# Editing an antibody Fv against Aurantimonas methionine aminopeptidase

A histidine on a proline-containing loop is the landmark of this site on methionine aminopeptidase from Aurantimonas. The antibody's CDR-H3 hydrogen-bonds to it, while the light chain lies against its neighbors. All structures and binding outcomes here are predictions, and none comes from measurement.

Target sequence: MTDDEAAAEERNETLIAERGERAIYRFESKKPDGIWLTMYRGQDRIRMPDGRDIEAPAHPTFASEDQAREWLDARED

Starting Fv: VH: QVQLVQSGAEVKKPGSSVKVSCKASGYTFTKYYISWVRQAPGQGLEWIGGIIVSVGYANYNAKFQGRVTITVDKSTTTAYMELSSLRSEDTAVYFCARKPVRKVPDGMDVWGQGTTVTVSS VL: DIQMTQSPSSLSASVGDRVTITCKASQSIGINLAWYQQKPGKAPKFLIYAALTRASGVPDRFSGSGSGTDFTLTISSLQPEDFATYFCQQLFRLPFTFGQGTKLEIK

Numbering is sequential along each chain. Antibody residues are marked heavy or light; unmarked residues belong to the target.

## Step 1: heavy R98Y

Heavy R98, at the base of CDR-H3, forms a salt bridge with D4. What does tyrosine do here?

Result: Computed binding holds level, and the start remains the running best. Tyrosine finds no lasting contact, so the bridge appears dispensable.

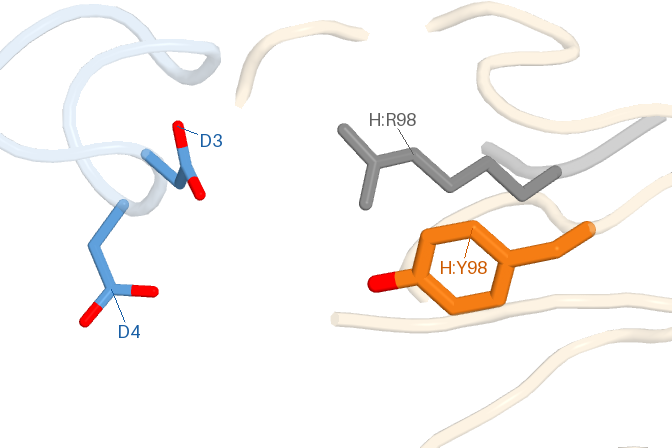
Heavy R98Y near D3 and D4, with the old side chain gray, the new one orange and target residues blue. Throughout, dashed lines are the polar contacts of just the one model drawn; only those that persist from model to model count as bonds in the text.

## Step 2: heavy V104L

Heavy V104 in CDR-H3 rests against E10 and F27, and its backbone hydrogen-bonds to A8 and E10. How does leucine compare?

Result: Computed binding goes up sharply, and the edit is kept. Leucine retains the F27 contact and the E10 hydrogen bond. Its longer hydrophobic side chain may fit the aromatic ring better, though the contacts alone do not explain so large a gain.

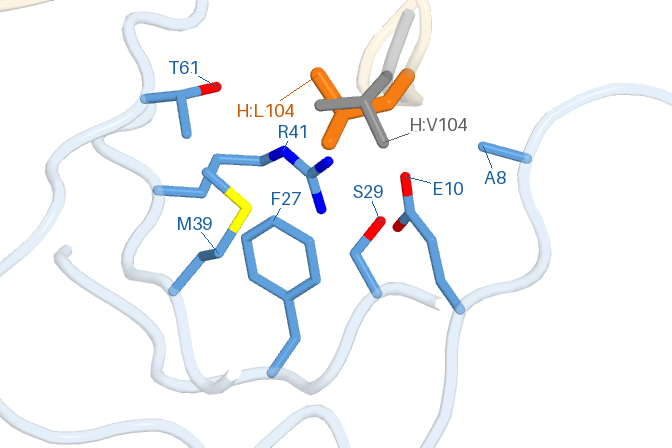
Heavy V104L with A8, E10, F27 and M39.

## Step 3: heavy K103T

In the running best, heavy K103 of CDR-H3 only grazes D4, A8, E10, R41 and H59. What follows from a short, neutral threonine?

Result: The predicted effect is negligible, so lysine stays. Threonine settles against E10, perhaps making up for whatever lysine supplies.

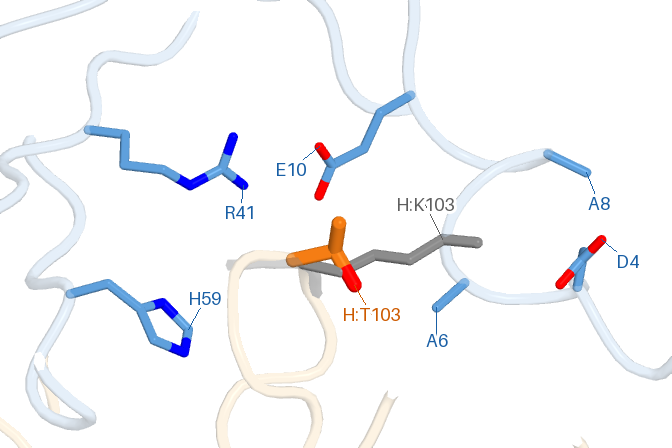
Heavy K103T among D4, E10, R41 and H59.

## Step 4: heavy T28K, Y57L and K103Q

Heavy T28 in CDR-H1 has no stable partner, heavy Y57 in CDR-H2 covers I46, M48 and I54, and heavy K103 skims the target. How do lysine, leucine and glutamine, respectively, fare?

Result: The combination is computed to be unfavorable and is dropped. Leucine keeps only I46, while the new lysine and glutamine make glancing contacts. This step alone cannot assign the loss to any one edit.

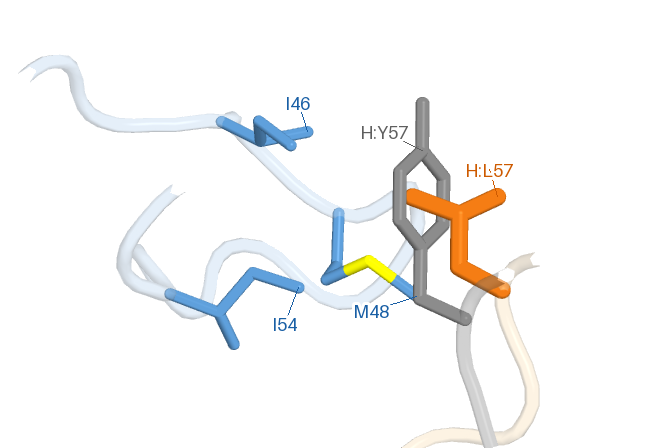
Heavy Y57L beside I46, M48 and I54.

## Step 5: heavy K103Q

Heavy K103 lies loosely near acidic D4 and E10. What happens with glutamine as the only edit?

Result: Computed binding goes down, and lysine remains. Glutamine leans on A7, and heavy R102 loses its backbone hydrogen bond to H59. Since neutral threonine is tolerated, a shift in the loop is a likelier cause than lost charge alone.

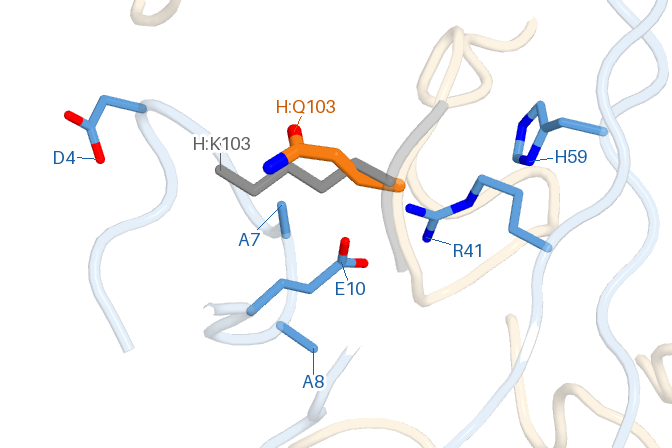
Heavy K103Q with A7, E10 and H59.

## Step 6: heavy I52Q, V101M and K103G

Heavy I52 in CDR-H2 sits on P57, while heavy V101 and heavy K103 in CDR-H3 both brush H59. What do glutamine, methionine and glycine do in their places?

Result: The predicted effect is negative, and none is kept. Glutamine hydrogen-bonds to the E55 backbone and methionine reaches P57, but heavy R102 slips off Y25 and Q43. Glycine may loosen the loop, or glutamine may suit a nonpolar spot poorly.

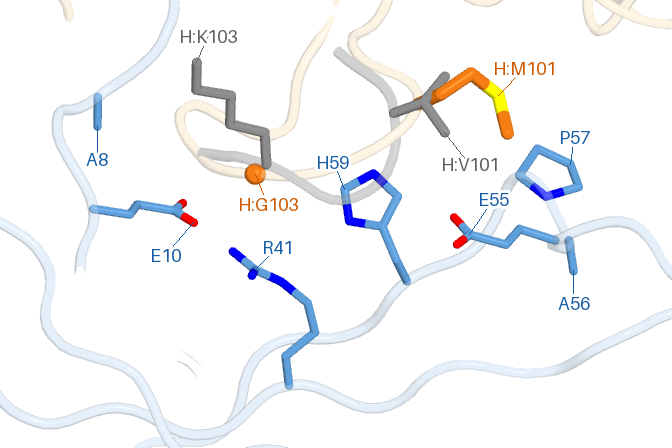
Heavy K103G and V101M near E10, P57 and H59.

## Step 7: heavy V101M

Heavy V101 makes only faint contact with H59. How does methionine fare by itself?

Result: Computed binding goes up, and the edit joins heavy V104L in the running best. Methionine lies against P57, and heavy V55 gains contact with M48. The flexible, nonpolar side chain probably reaches a proline ring that valine cannot, which points to its companion edits for the loss in step 6.

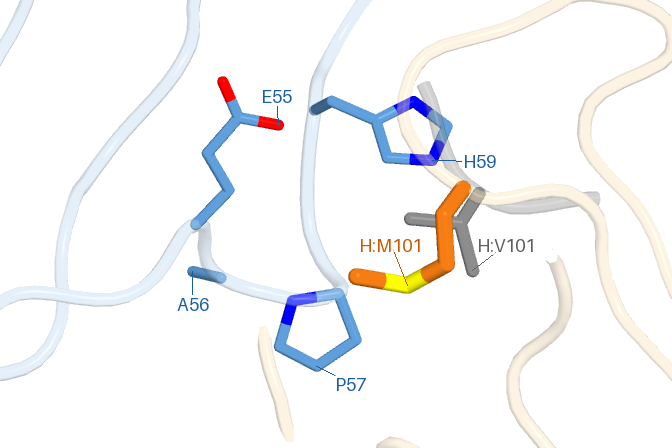
Heavy V101M beside P57 and H59.

## Step 8: heavy G107A, light G30A and light T53W

Heavy G107 in CDR-H3, light G30 in CDR-L1 and light T53 in CDR-L2 all lack a consistent target contact. What comes of turning the glycines into alanine and the threonine into tryptophan?

Result: The set is computed to be favorable and is carried forward. Light W53 spreads over K31, P32 and L37, light A30 meets F62, and light Y49 gains a hydrogen bond to K31. Heavy A107 still has no partner. Burying more nonpolar surface plausibly helps, but the credit cannot be divided.

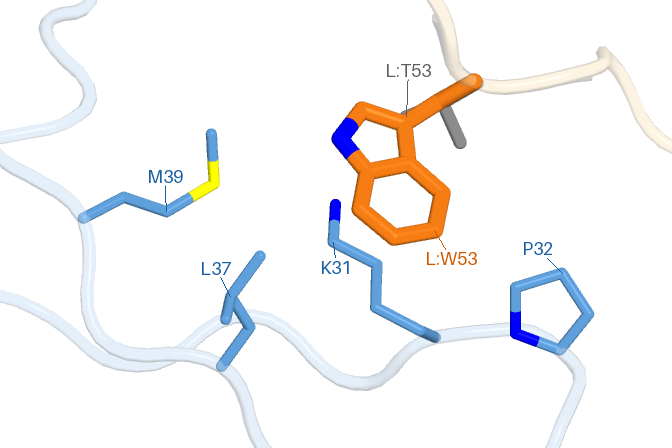
Light T53W with K31, P32, L37 and M39.

## Step 9: heavy Y32H, I52L and M101F

Heavy Y32 in CDR-H1 grazes D3, while heavy I52 and heavy M101 share P57. How do histidine, leucine and phenylalanine compare?

Result: Computed binding hardly moves, and the running best stands. Phenylalanine spans E55, P57 and H59, leucine leaves P57, and histidine still grazes D3. Gains and losses may cancel.

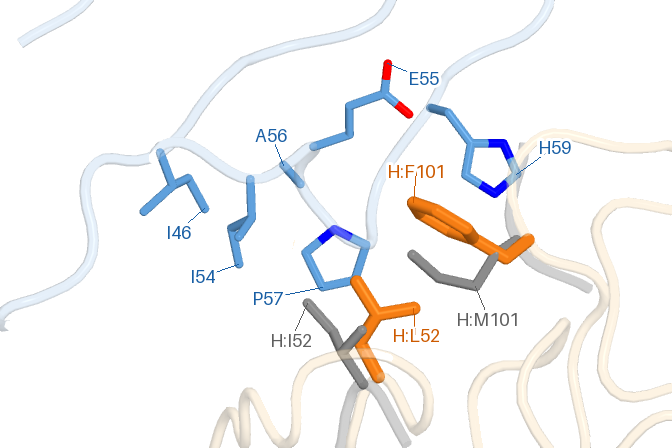
Heavy M101F and I52L around E55, P57 and H59.

## Step 10: light F92Y

Light F92 in CDR-L3 nestles against P60, F62 and W71. What does adding a hydroxyl do?

Result: The edit is computed to be neutral and is left out. Tyrosine keeps the same partners, suggesting that the ring does the work.

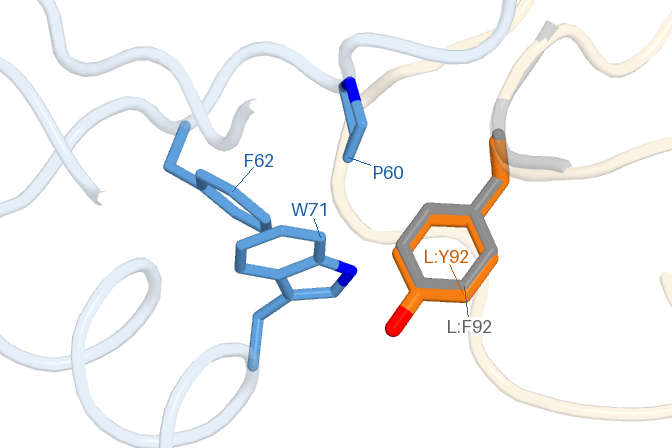
Light F92Y against P60, F62 and W71.

## Step 11: heavy K103P

Heavy K103 now lightly touches D4, E10, R41 and H59. How does the loop respond to proline?

Result: Computed binding goes down, so lysine is retained. Proline presses on E10, F27 and R41, but heavy P100 loses its hydrogen bond to H59, and heavy R102 loses its E13 salt bridge and Y25 hydrogen bond. The constrained backbone probably pulls these neighbors out of position.

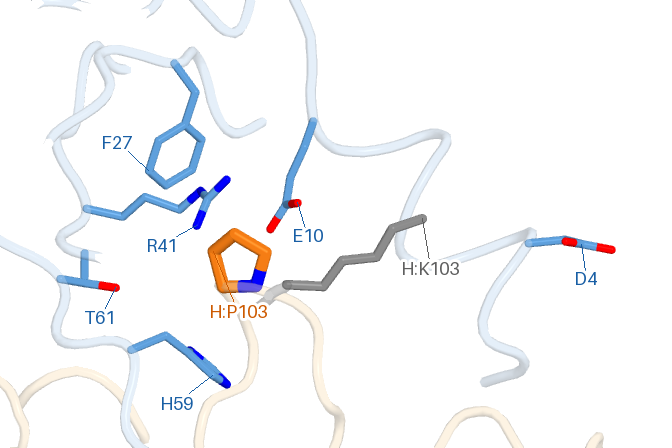
Heavy K103P with E10, F27, R41 and H59.

## Step 12: heavy Y33L

Heavy Y33 in CDR-H1 rests on P57. What happens when leucine replaces its ring?

Result: There is little predicted effect, and tyrosine stays. Leucine also meets P57, so nonpolar contact seems sufficient here.

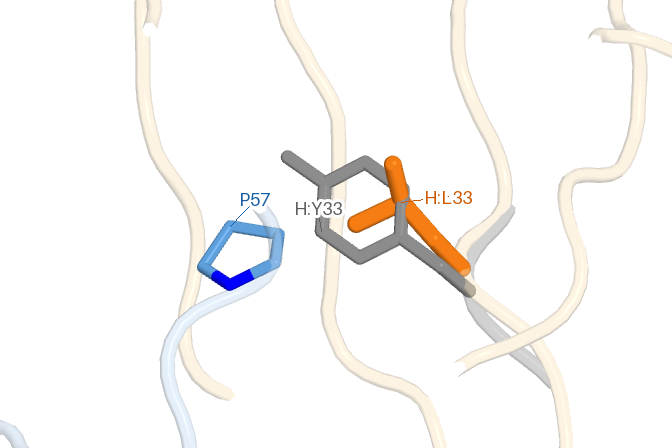
Heavy Y33L next to P57.

## Step 13: light R93N

Light R93 in CDR-L3 just reaches A58. What difference does a shorter, uncharged asparagine make?

Result: Computed binding is about the same, and the edit is not adopted. Asparagine is similarly detached, so this side chain likely contributes little.

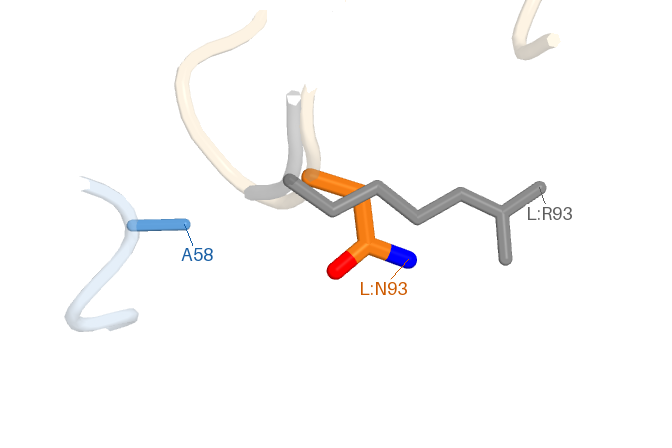
Light R93N near A58.

## Step 14: heavy Y57L

Heavy Y57 covers the strand residues I46, M48 and I54. How does leucine fare on its own?

Result: The predicted effect is roughly neutral, leaving the running best unchanged. Leucine holds only I46, and heavy V55 loses M48. Full coverage of this hydrophobic patch appears unnecessary.

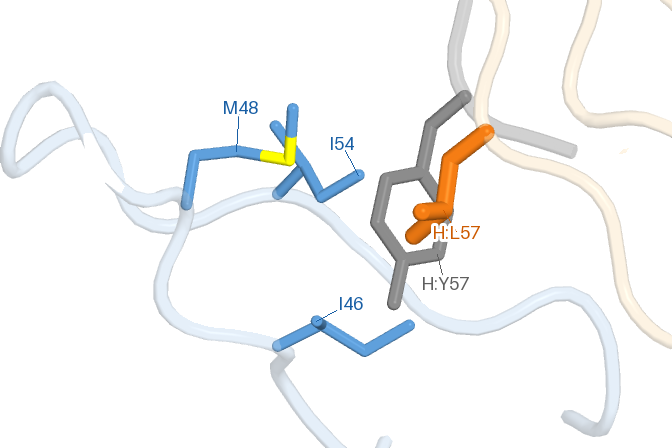
Heavy Y57L with I46, M48 and I54.

## Step 15: heavy L104Y

Heavy L104 now sits against F27 and M39, its backbone hydrogen-bonded to A8 and E10. What does tyrosine do there?

Result: Computed binding goes down steeply, and leucine stays. Tyrosine touches A8, F27 and T61 and hydrogen-bonds to T61, but the M39 contact and A8 backbone bond disappear. So do the hydrogen bonds from heavy R102 to Y25 and light Y49 to K31. The ring is probably too bulky for a space that valine underfills.

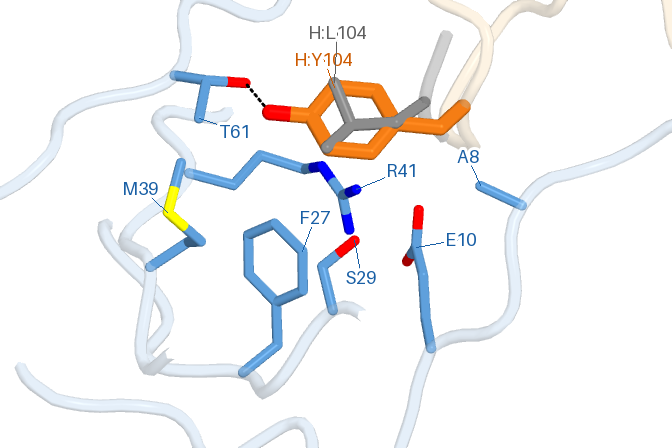
Heavy L104Y among A8, F27, M39 and T61.

## The final design

The overall best is the design from step 8, carrying heavy V101M, V104L and G107A with light G30A and T53W. Its computed binding is far above that of the start.

Final Fv: VH: QVQLVQSGAEVKKPGSSVKVSCKASGYTFTKYYISWVRQAPGQGLEWIGGIIVSVGYANYNAKFQGRVTITVDKSTTTAYMELSSLRSEDTAVYFCARKPMRKLPDAMDVWGQGTTVTVSS VL: DIQMTQSPSSLSASVGDRVTITCKASQSIAINLAWYQQKPGKAPKFLIYAALWRASGVPDRFSGSGSGTDFTLTISSLQPEDFATYFCQQLFRLPFTFGQGTKLEIK

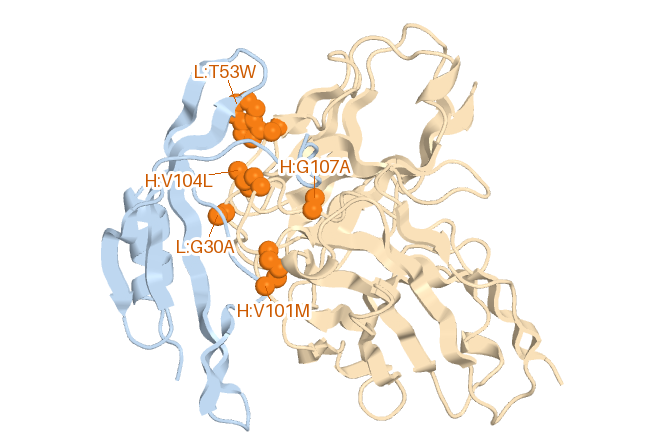
The final complex, with the target pale blue, the binder pale orange and side chains that differ from the start as orange spheres.

## What this target wants

The predictions favor well-fitted hydrophobic side chains in CDR-H3: above all leucine at heavy 104, against F27 and M39, and then methionine at heavy 101, against P57. In the model, heavy K99 and heavy P100 hydrogen-bond to H59, while heavy R102 pairs with E13 and E55. On the light chain, an aromatic ring at 92 meets P60, F62 and W71. Alanine at light 30 and tryptophan at light 53 are favored as a set with heavy A107.

The predictions tolerate the edits tried at heavy 33, 57 and 98 and light 93. They argue against tyrosine at heavy 104 and glutamine or proline at heavy 103, all of which add local contacts while giving up CDR-H3 hydrogen bonds.